Designing an antibody against a CI repressor

Our starting design is an antibody Fv modelled on the CI repressor from Acetobacteraceae.

Target: MAYTTYMTHDPLKDVIAKVGGVSELAKHLRITSQAVSQWKKIPLNRLIEVERITGIDRTRLRPELAHLFRREESQP

Starting design: VH: EVQLLESGGDLIQPGGSLRLSCAASGVTFSDYHMSWVRQAPGKGLEWVSIIWITGLTSYADSVKGRFTISRDNSKNTLYLQMHSLRAEDTAVYYCARSEKDMGMDVWGKGTTVTVSS VL: DIVMTQSPSFLSASVGDRVTITCRASQGVRYDLAWYQQKPGKAPKLLIQAASTLQSGVPSRFSGSGSGTEFTLTISSLQPEDFATYYCQQDHVRPLTFGQGTKVEIK

Predicted starting complex, target first:
């Protein structure tokens, strides 16, 4: 669970640090470094892939969408 | 049960080459990042290399250019090809698996590499 | 590289004692920190990841806390089987780095 005190954290910056740079992230995703450099947030269509690469849960990658992810994961 | 078993450690002269293997059972390698971590006698743990689920690789500066990590998903086996070995490469080498949080939750028993003139 | 510094490097304690090991990072690692236990002659065992998440099968006397640059591993009531060396490890940025270790001896 992401802690709300850090809502201003930049999850994209954390992802880039974990994989070793913008160029490395681009290689993992098979897109250009320029495309990654234009991102403000990790795009929705990349969340599952980034989670698999980095181990950072999608609720941490896009905390503002956490409610949507919880419904899908916690069904009885 | 997931198990990792390293092999290929040996006594070798400086400048020599050696290939370590890590066989996995109870798991499909392609779903996990795999790492090599080493521990020199009486010393702490040092990360050596990772092969990501994407197939990309990263190395510690101390081994870059000399070591190559690879895996064969059909054999469920991880490799570390070592060249230009030095005395400071002497260590127990562990293979380890990471799932999501990059913590290494499964480790092998280790295989010992000794580089001595 | 992020340098991880553990304190103390060595401690001796009695069964039943509360033991605290501190890990400090040279720069912020958020909560991207794991703790490992290693007994002589054996591979490390993951105890805690994400600073405070206890791994399955790890006794509840182990707990972790902290974020950013300072982290703590606590053993609430030390047991004889807890004689080991403990390592912290950051997984925030490459290269992955470990603390130098804390050896716990039991009186």
């Amino acid at each position: 669970m992401a802690y709300t005190t850090y809502m201003t954290h930049d999850p994209l910056k954390d992802v880039i640090a974990k994989v070793g740079g913008v160029s490395e992230l681009a290689k993992h995703l098979r897109i250009t470094s320029q495309a990654v450099s234009q991102w403000k947030k990790i795009p929705l269509n990349r969340l599952i892939e980034v989670e698999r690469i980095t181990g950072i849960d999608r609720t941490r990658l896009r905390p503002e969408l956490a409610h949507l992810f919880r419904r899908e994961e916690s069904q009885p | 049960e997931v198990q990792l078993l390293e092999s290929g450690g040996d006594l070798i002269q400086p400048g020599g080459s050696l290939r370590l293997s890590c066989a996995a059972s109870g798991v499909t390698f392609s779903d996990y990042h795999m790492s090599w971590v080493r521990q020199a006698p009486g010393k702490g743990l040092e990360w050596v290399s990772i092969i990501w689920i994407t197939g990309l690789t990263s190395y510690a500066d101390s081994v870059k250019g000399r070591f190559t990590i690879s895996r064969d998903n059909s054999k469920n086996t991880l490799y570390l090809q070592m060249h230009s070995l030095r005395a400071e490469d002497t260590a127990v080498y562990y293979c380890a698996r990471s799932e999501k949080d990059m913590g290494m939750d499964v480790w092998g028993k280790g295989t010992t590499v000794t580089v001595s003139s | 590289d992020i340098v991880m510094t553990q304190s103390p490097s060595f401690l001796s304690a009695s069964v039943g004692d509360r033991v605290t090991i501190t890990c400090r990072a040279s720069q912020g690692v958020r909560y991207d920190l794991a703790w490992y236990q290693q007994k002589p002659g054996k591979a490390p065992k993951l105890l805690i990841q994400a600073a405070s998440t206890l791994q399955s099968g790890v006794p509840s006397r182990f707990s972790g806390s902290g974020s950013g640059t300072e982290f703590t591993l606590t053993i609430s009531s030390l047991q004889p089987e807890d004689f080991a060396t403990y390592y912290c490890q950051q997984d925030h940025v490459r290269p992955l780095t470990f603390g130098q270790g804390t050896k716990v001896e039991i009186k």

Antibody residues carry H: or L: for heavy or light chain, target residues have no prefix, and numbering is sequential along each chain. No experiment stands behind these structures or binding outcomes; all are predictions.

The second heavy-chain binding loop, CDR-H2, rests against Val19, Lys27, His28, Arg52 and Ile53. H:His33 and H:Lys100 hydrogen-bond to the backbone at Ile53 and Gly55, respectively. L:Asp32 and L:Asp91 form salt bridges with Lys18, as L:Arg30 does with Asp14.

Q: H:Thr54 hydrogen-bonds to His28 and nestles against it and Ile53. Does H:Thr54Pro leave affinity intact?

A: No, predicted affinity drops sharply, and no reliable pose emerges. Proline lacks the hydroxyl and may distort the loop.

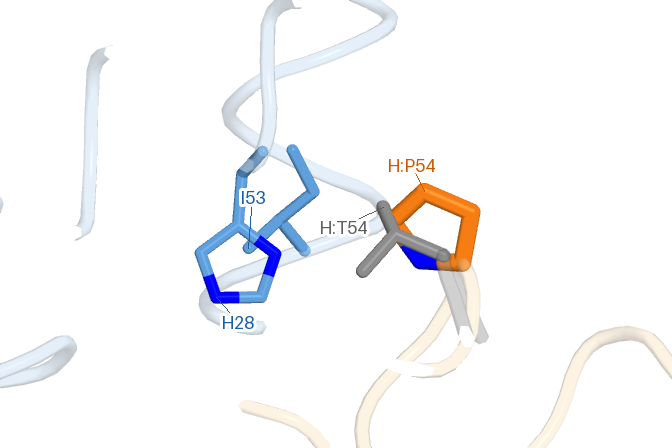
H:Thr54Pro overlaid on the earlier pose, with the old side chain gray, the new orange, and target residues His28 and Ile53 blue. The close-ups each come from a single predicted structure, whose polar contacts are dashed; the description keeps to bonds found in a majority of the models.

Q: H:Leu56 lies against Lys27 and His28. Does H:Leu56Val compromise recognition?

A: No, predicted recognition improves, and we keep the mutation. Valine holds both contacts, and its branching near the backbone may suit this site. Elsewhere, L:Arg94 gains a backbone bond to Ala17, while L:Val93 loses its Ala17 contact and L:Arg30 its His9 bond.

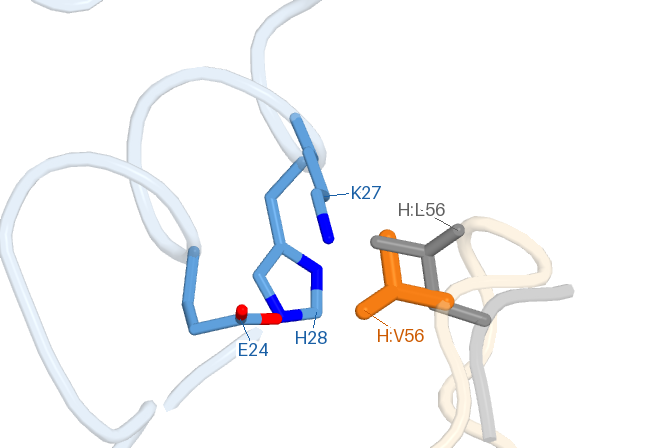
H:Leu56Val beside Glu24, Lys27 and His28.

Q: L:Asp32 and L:Asp91 engage Lys18, while L:Arg94 bonds to the backbone of Ala17 and Lys18. Which binds more strongly, a variant with L:Asp32Gln, L:Asp91Glu and L:Arg94Glu, or the best design so far?

A: The latter, by a wide predicted margin. The variant cannot be placed confidently, perhaps because the network around Lys18 is disrupted.

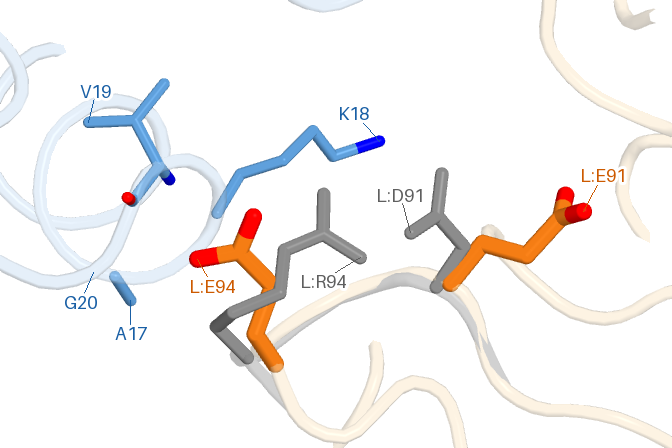
L:Arg94Glu and L:Asp91Glu overlaid on the earlier pose, near Ala17 and Lys18.

Q: H:Lys100 pairs with Glu51 and bonds to Gly55; H:Ser58 grazes Val19, and H:Asp101 grazes Gly55. Would H:Ser58Val, H:Lys100Arg and H:Asp101Tyr make the complex more or less stable?

A: Much less stable, as modelled. The valine has no lasting contact, and the arginine and tyrosine only brush the target. Losing the Glu51 and Gly55 bonds may contribute.

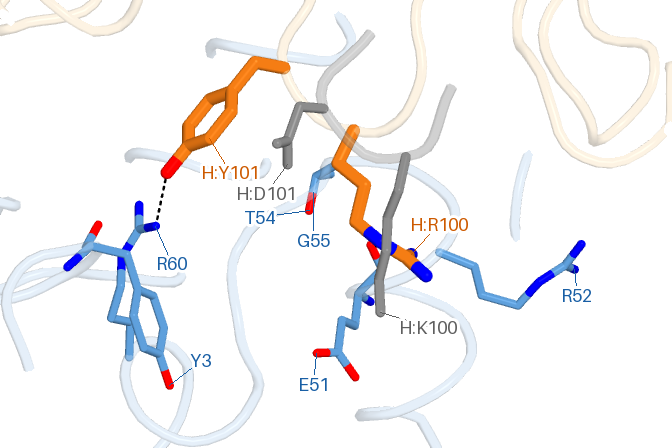
H:Lys100Arg and H:Asp101Tyr near Glu51 and Gly55.

Q: H:Val56 touches Lys27 and His28, and L:His92 bonds to Lys18's backbone. Is H:Val56Asn with L:His92Arg worth synthesizing for tighter binding?

A: No, it is predicted to bind far worse. Yet those contacts survive, asparagine adds a hydrogen bond to Glu24, and arginine pairs with Asp14. The contacts do not explain this result.

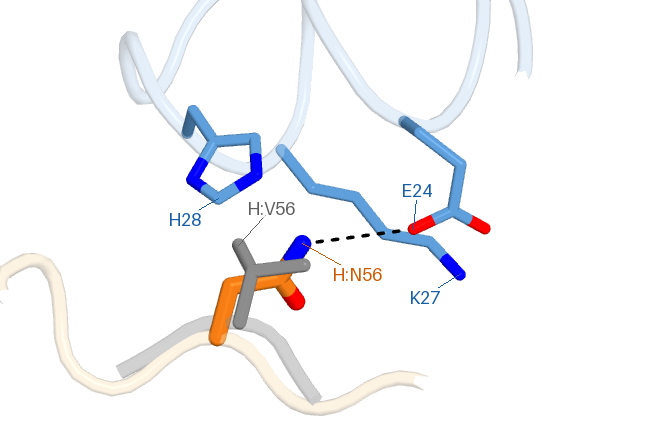
H:Val56Asn beside Glu24, Lys27 and His28.

Q: H:Ile53 leans on Arg52, H:Lys100 holds Glu51 and Gly55, H:Ser58 skims Val19, and H:Met102 skims Lys18. Do H:Ile53Thr, H:Ser58Asp, H:Lys100Thr and H:Met102Asp leave binding intact?

A: No, predicted binding is badly impaired, and the pose is uncertain. Giving up nonpolar surface and a salt bridge together is a plausible cause.

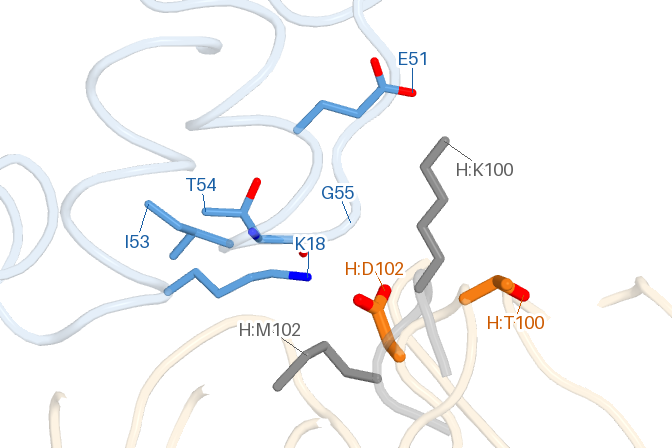
H:Lys100Thr and H:Met102Asp overlaid on the earlier pose, near Lys18 and Glu51.

Q: H:Thr54 and H:Val56 both touch His28, and L:Arg94 bonds to Ala17 and Lys18. Does affinity survive H:Thr54Met, H:Val56Ala and L:Arg94Gln?

A: No, computed affinity falls steeply, with no dependable pose. As with proline, the threonine hydroxyl is gone, though any of these mutations could be responsible.

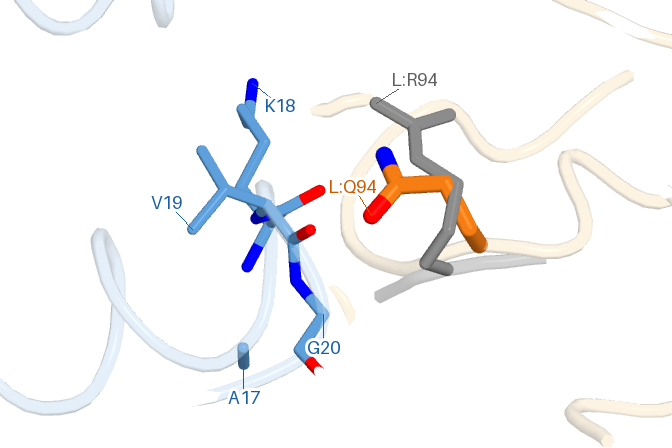
L:Arg94Gln overlaid on the earlier pose, near Ala17, Lys18 and Gly20.

Q: H:Asp101 brushes Gly55, and L:Arg30 pairs with Asp14 but sits near Arg60. Do H:Asp101Arg and L:Arg30Tyr compromise recognition?

A: No, modelled recognition improves, and both carry forward. H:Arg101 still only brushes Gly55, while L:Tyr30 settles against Met7, His9 and Arg60. Trading charge repulsion for aromatic packing may help, although this round does not separate the mutations.

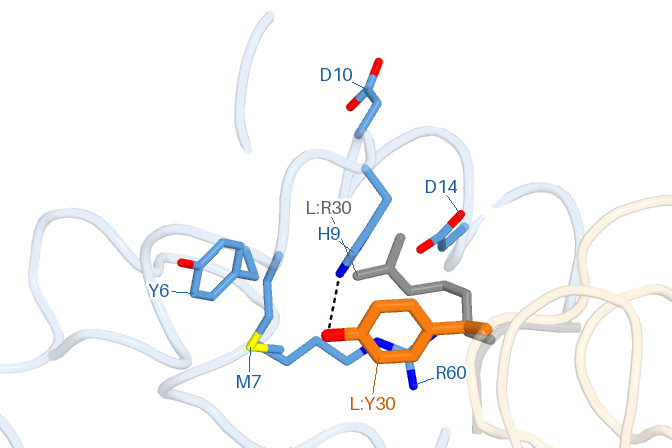
L:Arg30Tyr among Met7, His9, Asp14 and Arg60.

Q: H:Val56 touches Lys27 and His28, H:Glu99 has no steady partner, H:Lys100 pairs with Glu51, and L:Tyr30 sits as just described. How does a variant with H:Val56Leu, H:Glu99Gly, H:Lys100Tyr and L:Tyr30Arg rank against the best design so far?

A: Their predicted binding looks equivalent, so nothing changes. H:Tyr100 and H:Arg101 engage Glu51, while L:Arg30 regains Asp14 and again approaches Arg60. Gains and losses may cancel.

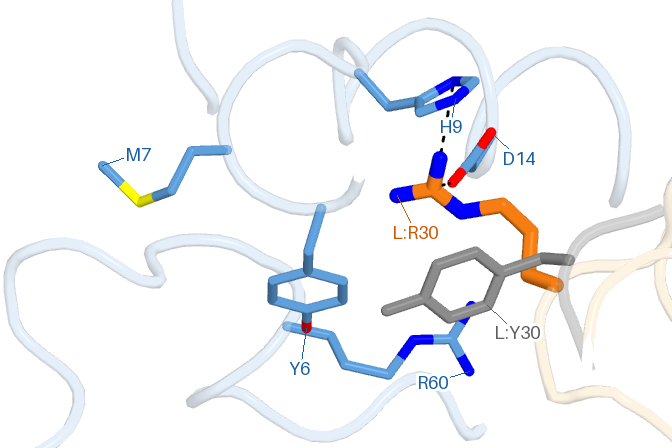
L:Tyr30Arg near His9, Asp14 and Arg60.

Q: H:Lys100 pairs with Glu51, L:His92 contacts Asp14 and Lys18, and L:Arg94 contacts Ala17 and Gly20. Would H:Lys100Gly, L:His92Phe and L:Arg94Leu make the complex more or less stable?

A: More stable, by prediction, and we keep all three. Phenylalanine rests on Asp14, while glycine and leucine make only glancing contacts. These do not explain the gain, though shedding positive charge near Lys18 might help.

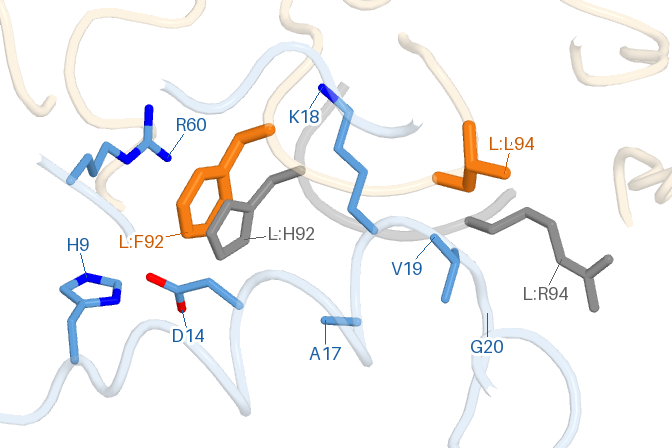
L:His92Phe and L:Arg94Leu near Asp14, Ala17 and Lys18.

Q: H:Tyr32 has no lasting contact; H:Trp52 touches Lys18, Val19, His28 and Ile53; H:Met102 meets Lys18; and L:Val93 meets Ala17. Is a variant with H:Tyr32Asn, H:Trp52Phe, H:Met102Leu and L:Val93Ala worth making?

A: Likely so: it is predicted to bind more tightly and becomes the best design so far. Phenylalanine keeps only His28, leucine and alanine retain their partners, and asparagine has none. L:Asp32 regains its Lys18 salt bridge and H:Ser30 bonds to Arg52, though H:Arg101 nears the like-charged Lys18. Smaller side chains may let the loops resettle.

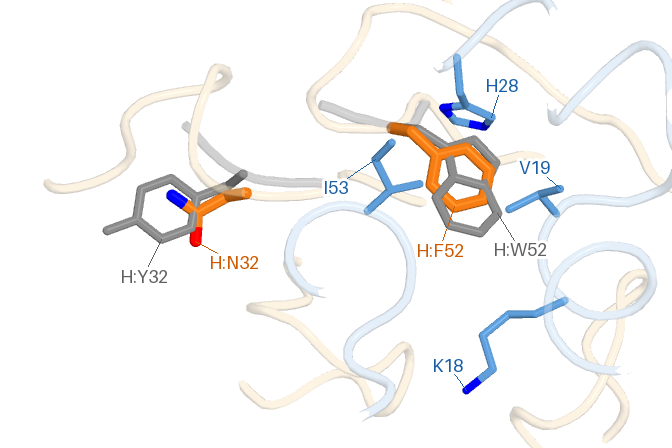
H:Trp52Phe and H:Tyr32Asn with Lys18, Val19, His28 and Ile53.

Q: H:Thr54 bonds to His28, H:Val56 lies against Lys27 and His28, and L:Tyr30 now touches Tyr6, His9 and Arg60. Do H:Thr54Ser, H:Val56Gln and L:Tyr30Leu leave binding intact?

A: No, predicted binding suffers greatly, and no convincing pose appears. Serine keeps a hydroxyl, so the lost branched and aromatic shapes may matter.

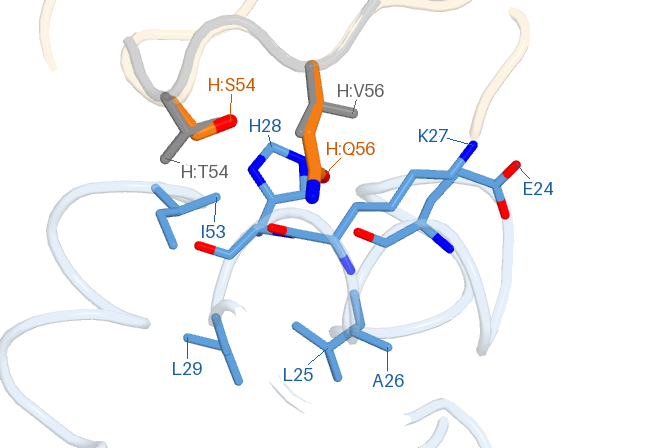
H:Thr54Ser and H:Val56Gln overlaid on the earlier pose, near Lys27 and His28.

Q: H:Phe52 touches His28, H:Ile53 meets Arg52 and Ile53, L:Tyr30 meets Tyr6, His9 and Arg60, and L:Ser52 has no steady partner. Do H:Phe52Tyr, H:Ile53Phe, L:Tyr30Phe and L:Ser52Tyr preserve affinity?

A: Yes, computed affinity is about the same, and none is adopted. H:Tyr52 bonds to Lys18's backbone, but H:Leu102 loses Lys18. Both new phenylalanines largely preserve the earlier packing, which may explain the tolerance.

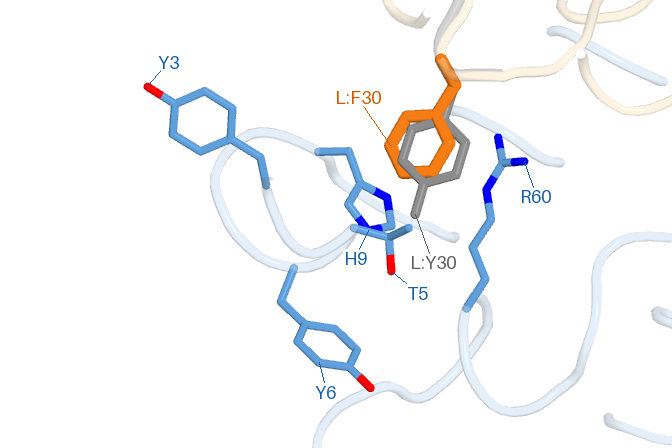
L:Tyr30Phe near Thr5, Tyr6, His9 and Arg60.

Q: H:Gly100 now bonds to Gly55's backbone, and L:Phe92 rests on Asp14. Do H:Gly100Lys and L:Phe92Trp compromise recognition?

A: No, predicted recognition is essentially unaffected; neither carries forward. Tryptophan adds hydrogen bonds to Asp14 and Lys18, possibly offsetting the lost Gly55 bond.

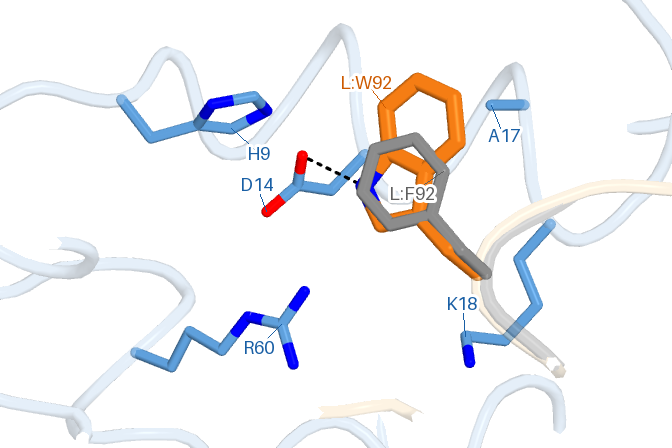
L:Phe92Trp beside Asp14, Ala17 and Lys18.

Q: H:Val56 touches Lys27 and His28, H:Arg101 lies near Lys18 and Arg60, L:Tyr30 meets Tyr6, His9 and Arg60, and L:Ala93 touches Ala17. Which binds more strongly, a variant with H:Val56Leu, H:Arg101Tyr, L:Tyr30Arg and L:Ala93Ser, or the best design so far?

A: The existing design is predicted to be far stronger. The variant has no trustworthy pose. Its two reversions were tolerated in an earlier combination, so the other mutations or the changed surroundings probably matter.

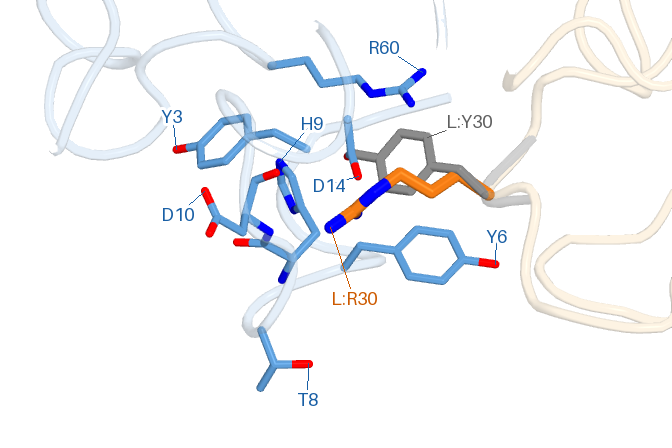
L:Tyr30Arg overlaid on the earlier pose, near Tyr6, His9 and Arg60.

Q: H:Val56 sits against Lys27 and His28. Would H:Val56Ile alone make the complex more or less stable?

A: About equally stable in the model, so valine stays. Isoleucine keeps both contacts and also branches near the backbone, consistent with a preference for that shape.

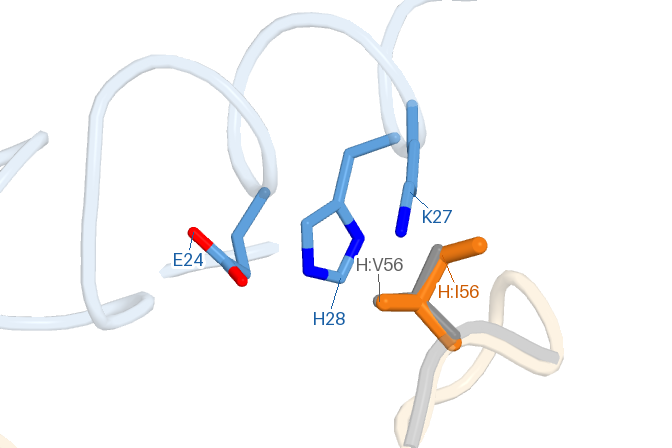
H:Val56Ile beside Glu24, Lys27 and His28.

Q: H:Asp31 pairs with Arg52, H:Gly100 bonds to Gly55, L:Tyr31 grazes Arg60, and L:Leu94 contacts Ala17, Val19 and Gly20. Is a variant with H:Asp31Lys, H:Gly100Glu, L:Tyr31Phe and L:Leu94Tyr worth synthesizing?

A: No, it is expected to bind much worse. Phenylalanine reaches Tyr3 and tyrosine keeps the Ala17 bond, but the Arg52 salt bridge and Gly55 bond disappear. Reversing the charge beside Arg52 is one suspect.

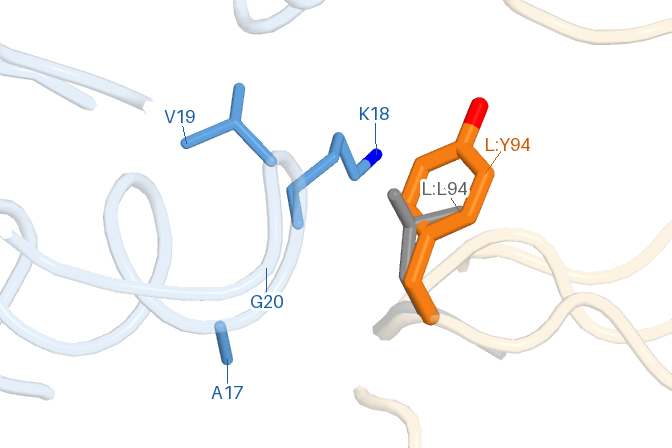
L:Leu94Tyr along Ala17, Lys18, Val19 and Gly20.

Q: H:Phe52 touches His28, H:Gly100 bonds to Gly55, L:Tyr30 meets Tyr6, His9 and Arg60, and L:Asp32 bridges Lys18 and Arg60. Do H:Phe52Met, H:Gly100Val, L:Tyr30Phe and L:Asp32Gly leave binding intact?

A: No, predicted binding is far poorer, and the pose is unresolved. L:Phe30 was tolerated before, so suspicion falls on the others, particularly the removal of an acid between two positive charges.

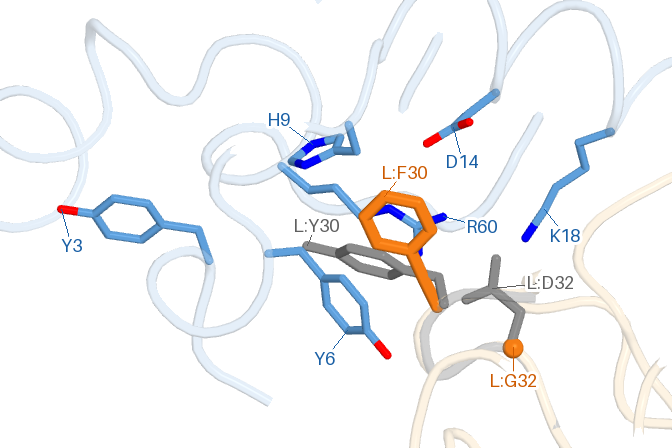
L:Tyr30Phe and L:Asp32Gly overlaid on the earlier pose, near His9, Lys18 and Arg60.

The best design overall comes from the eleventh round and is predicted to bind far better than the start, with a confidently modelled interface. It carries H:Tyr32Asn, H:Trp52Phe, H:Leu56Val, H:Lys100Gly, H:Asp101Arg, H:Met102Leu, L:Arg30Tyr, L:His92Phe, L:Val93Ala and L:Arg94Leu.

Final design: VH: EVQLLESGGDLIQPGGSLRLSCAASGVTFSDNHMSWVRQAPGKGLEWVSIIFITGVTSYADSVKGRFTISRDNSKNTLYLQMHSLRAEDTAVYYCARSEGRLGMDVWGKGTTVTVSS VL: DIVMTQSPSFLSASVGDRVTITCRASQGVYYDLAWYQQKPGKAPKLLIQAASTLQSGVPSRFSGSGSGTEFTLTISSLQPEDFATYYCQQDFALPLTFGQGTKVEIK

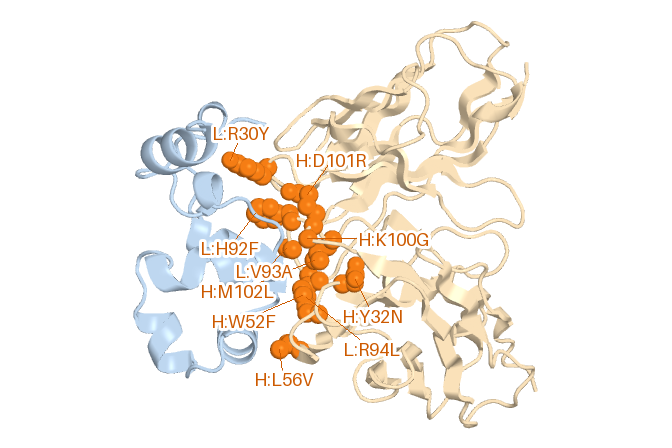
The final complex, with the target pale blue, the binder pale orange and side chains that differ from the start as orange spheres.

So what does this target want? Around Lys27, His28 and Ile53, the predictions favor an aromatic ring at H:52, hydrogen-bonding threonine at H:54, and valine or isoleucine at H:56. They favor acids facing the target's positive charges: L:Asp32 and L:Asp91 at Lys18, and H:Asp31 at Arg52. They also favor rings at L:30 and L:92, nonpolar side chains at L:93, L:94 and H:102, and bonds to the target's backbone from H:His33 and H:Gly100. Only H:54 and H:56 are tested alone, so the other preferences are less certain.

The predictions argue against proline at H:54, and against combinations that strip those acids or put polar side chains at H:56. Nor do they reward extra bonds as such: a variant can add a hydrogen bond and a salt bridge and still fare far worse.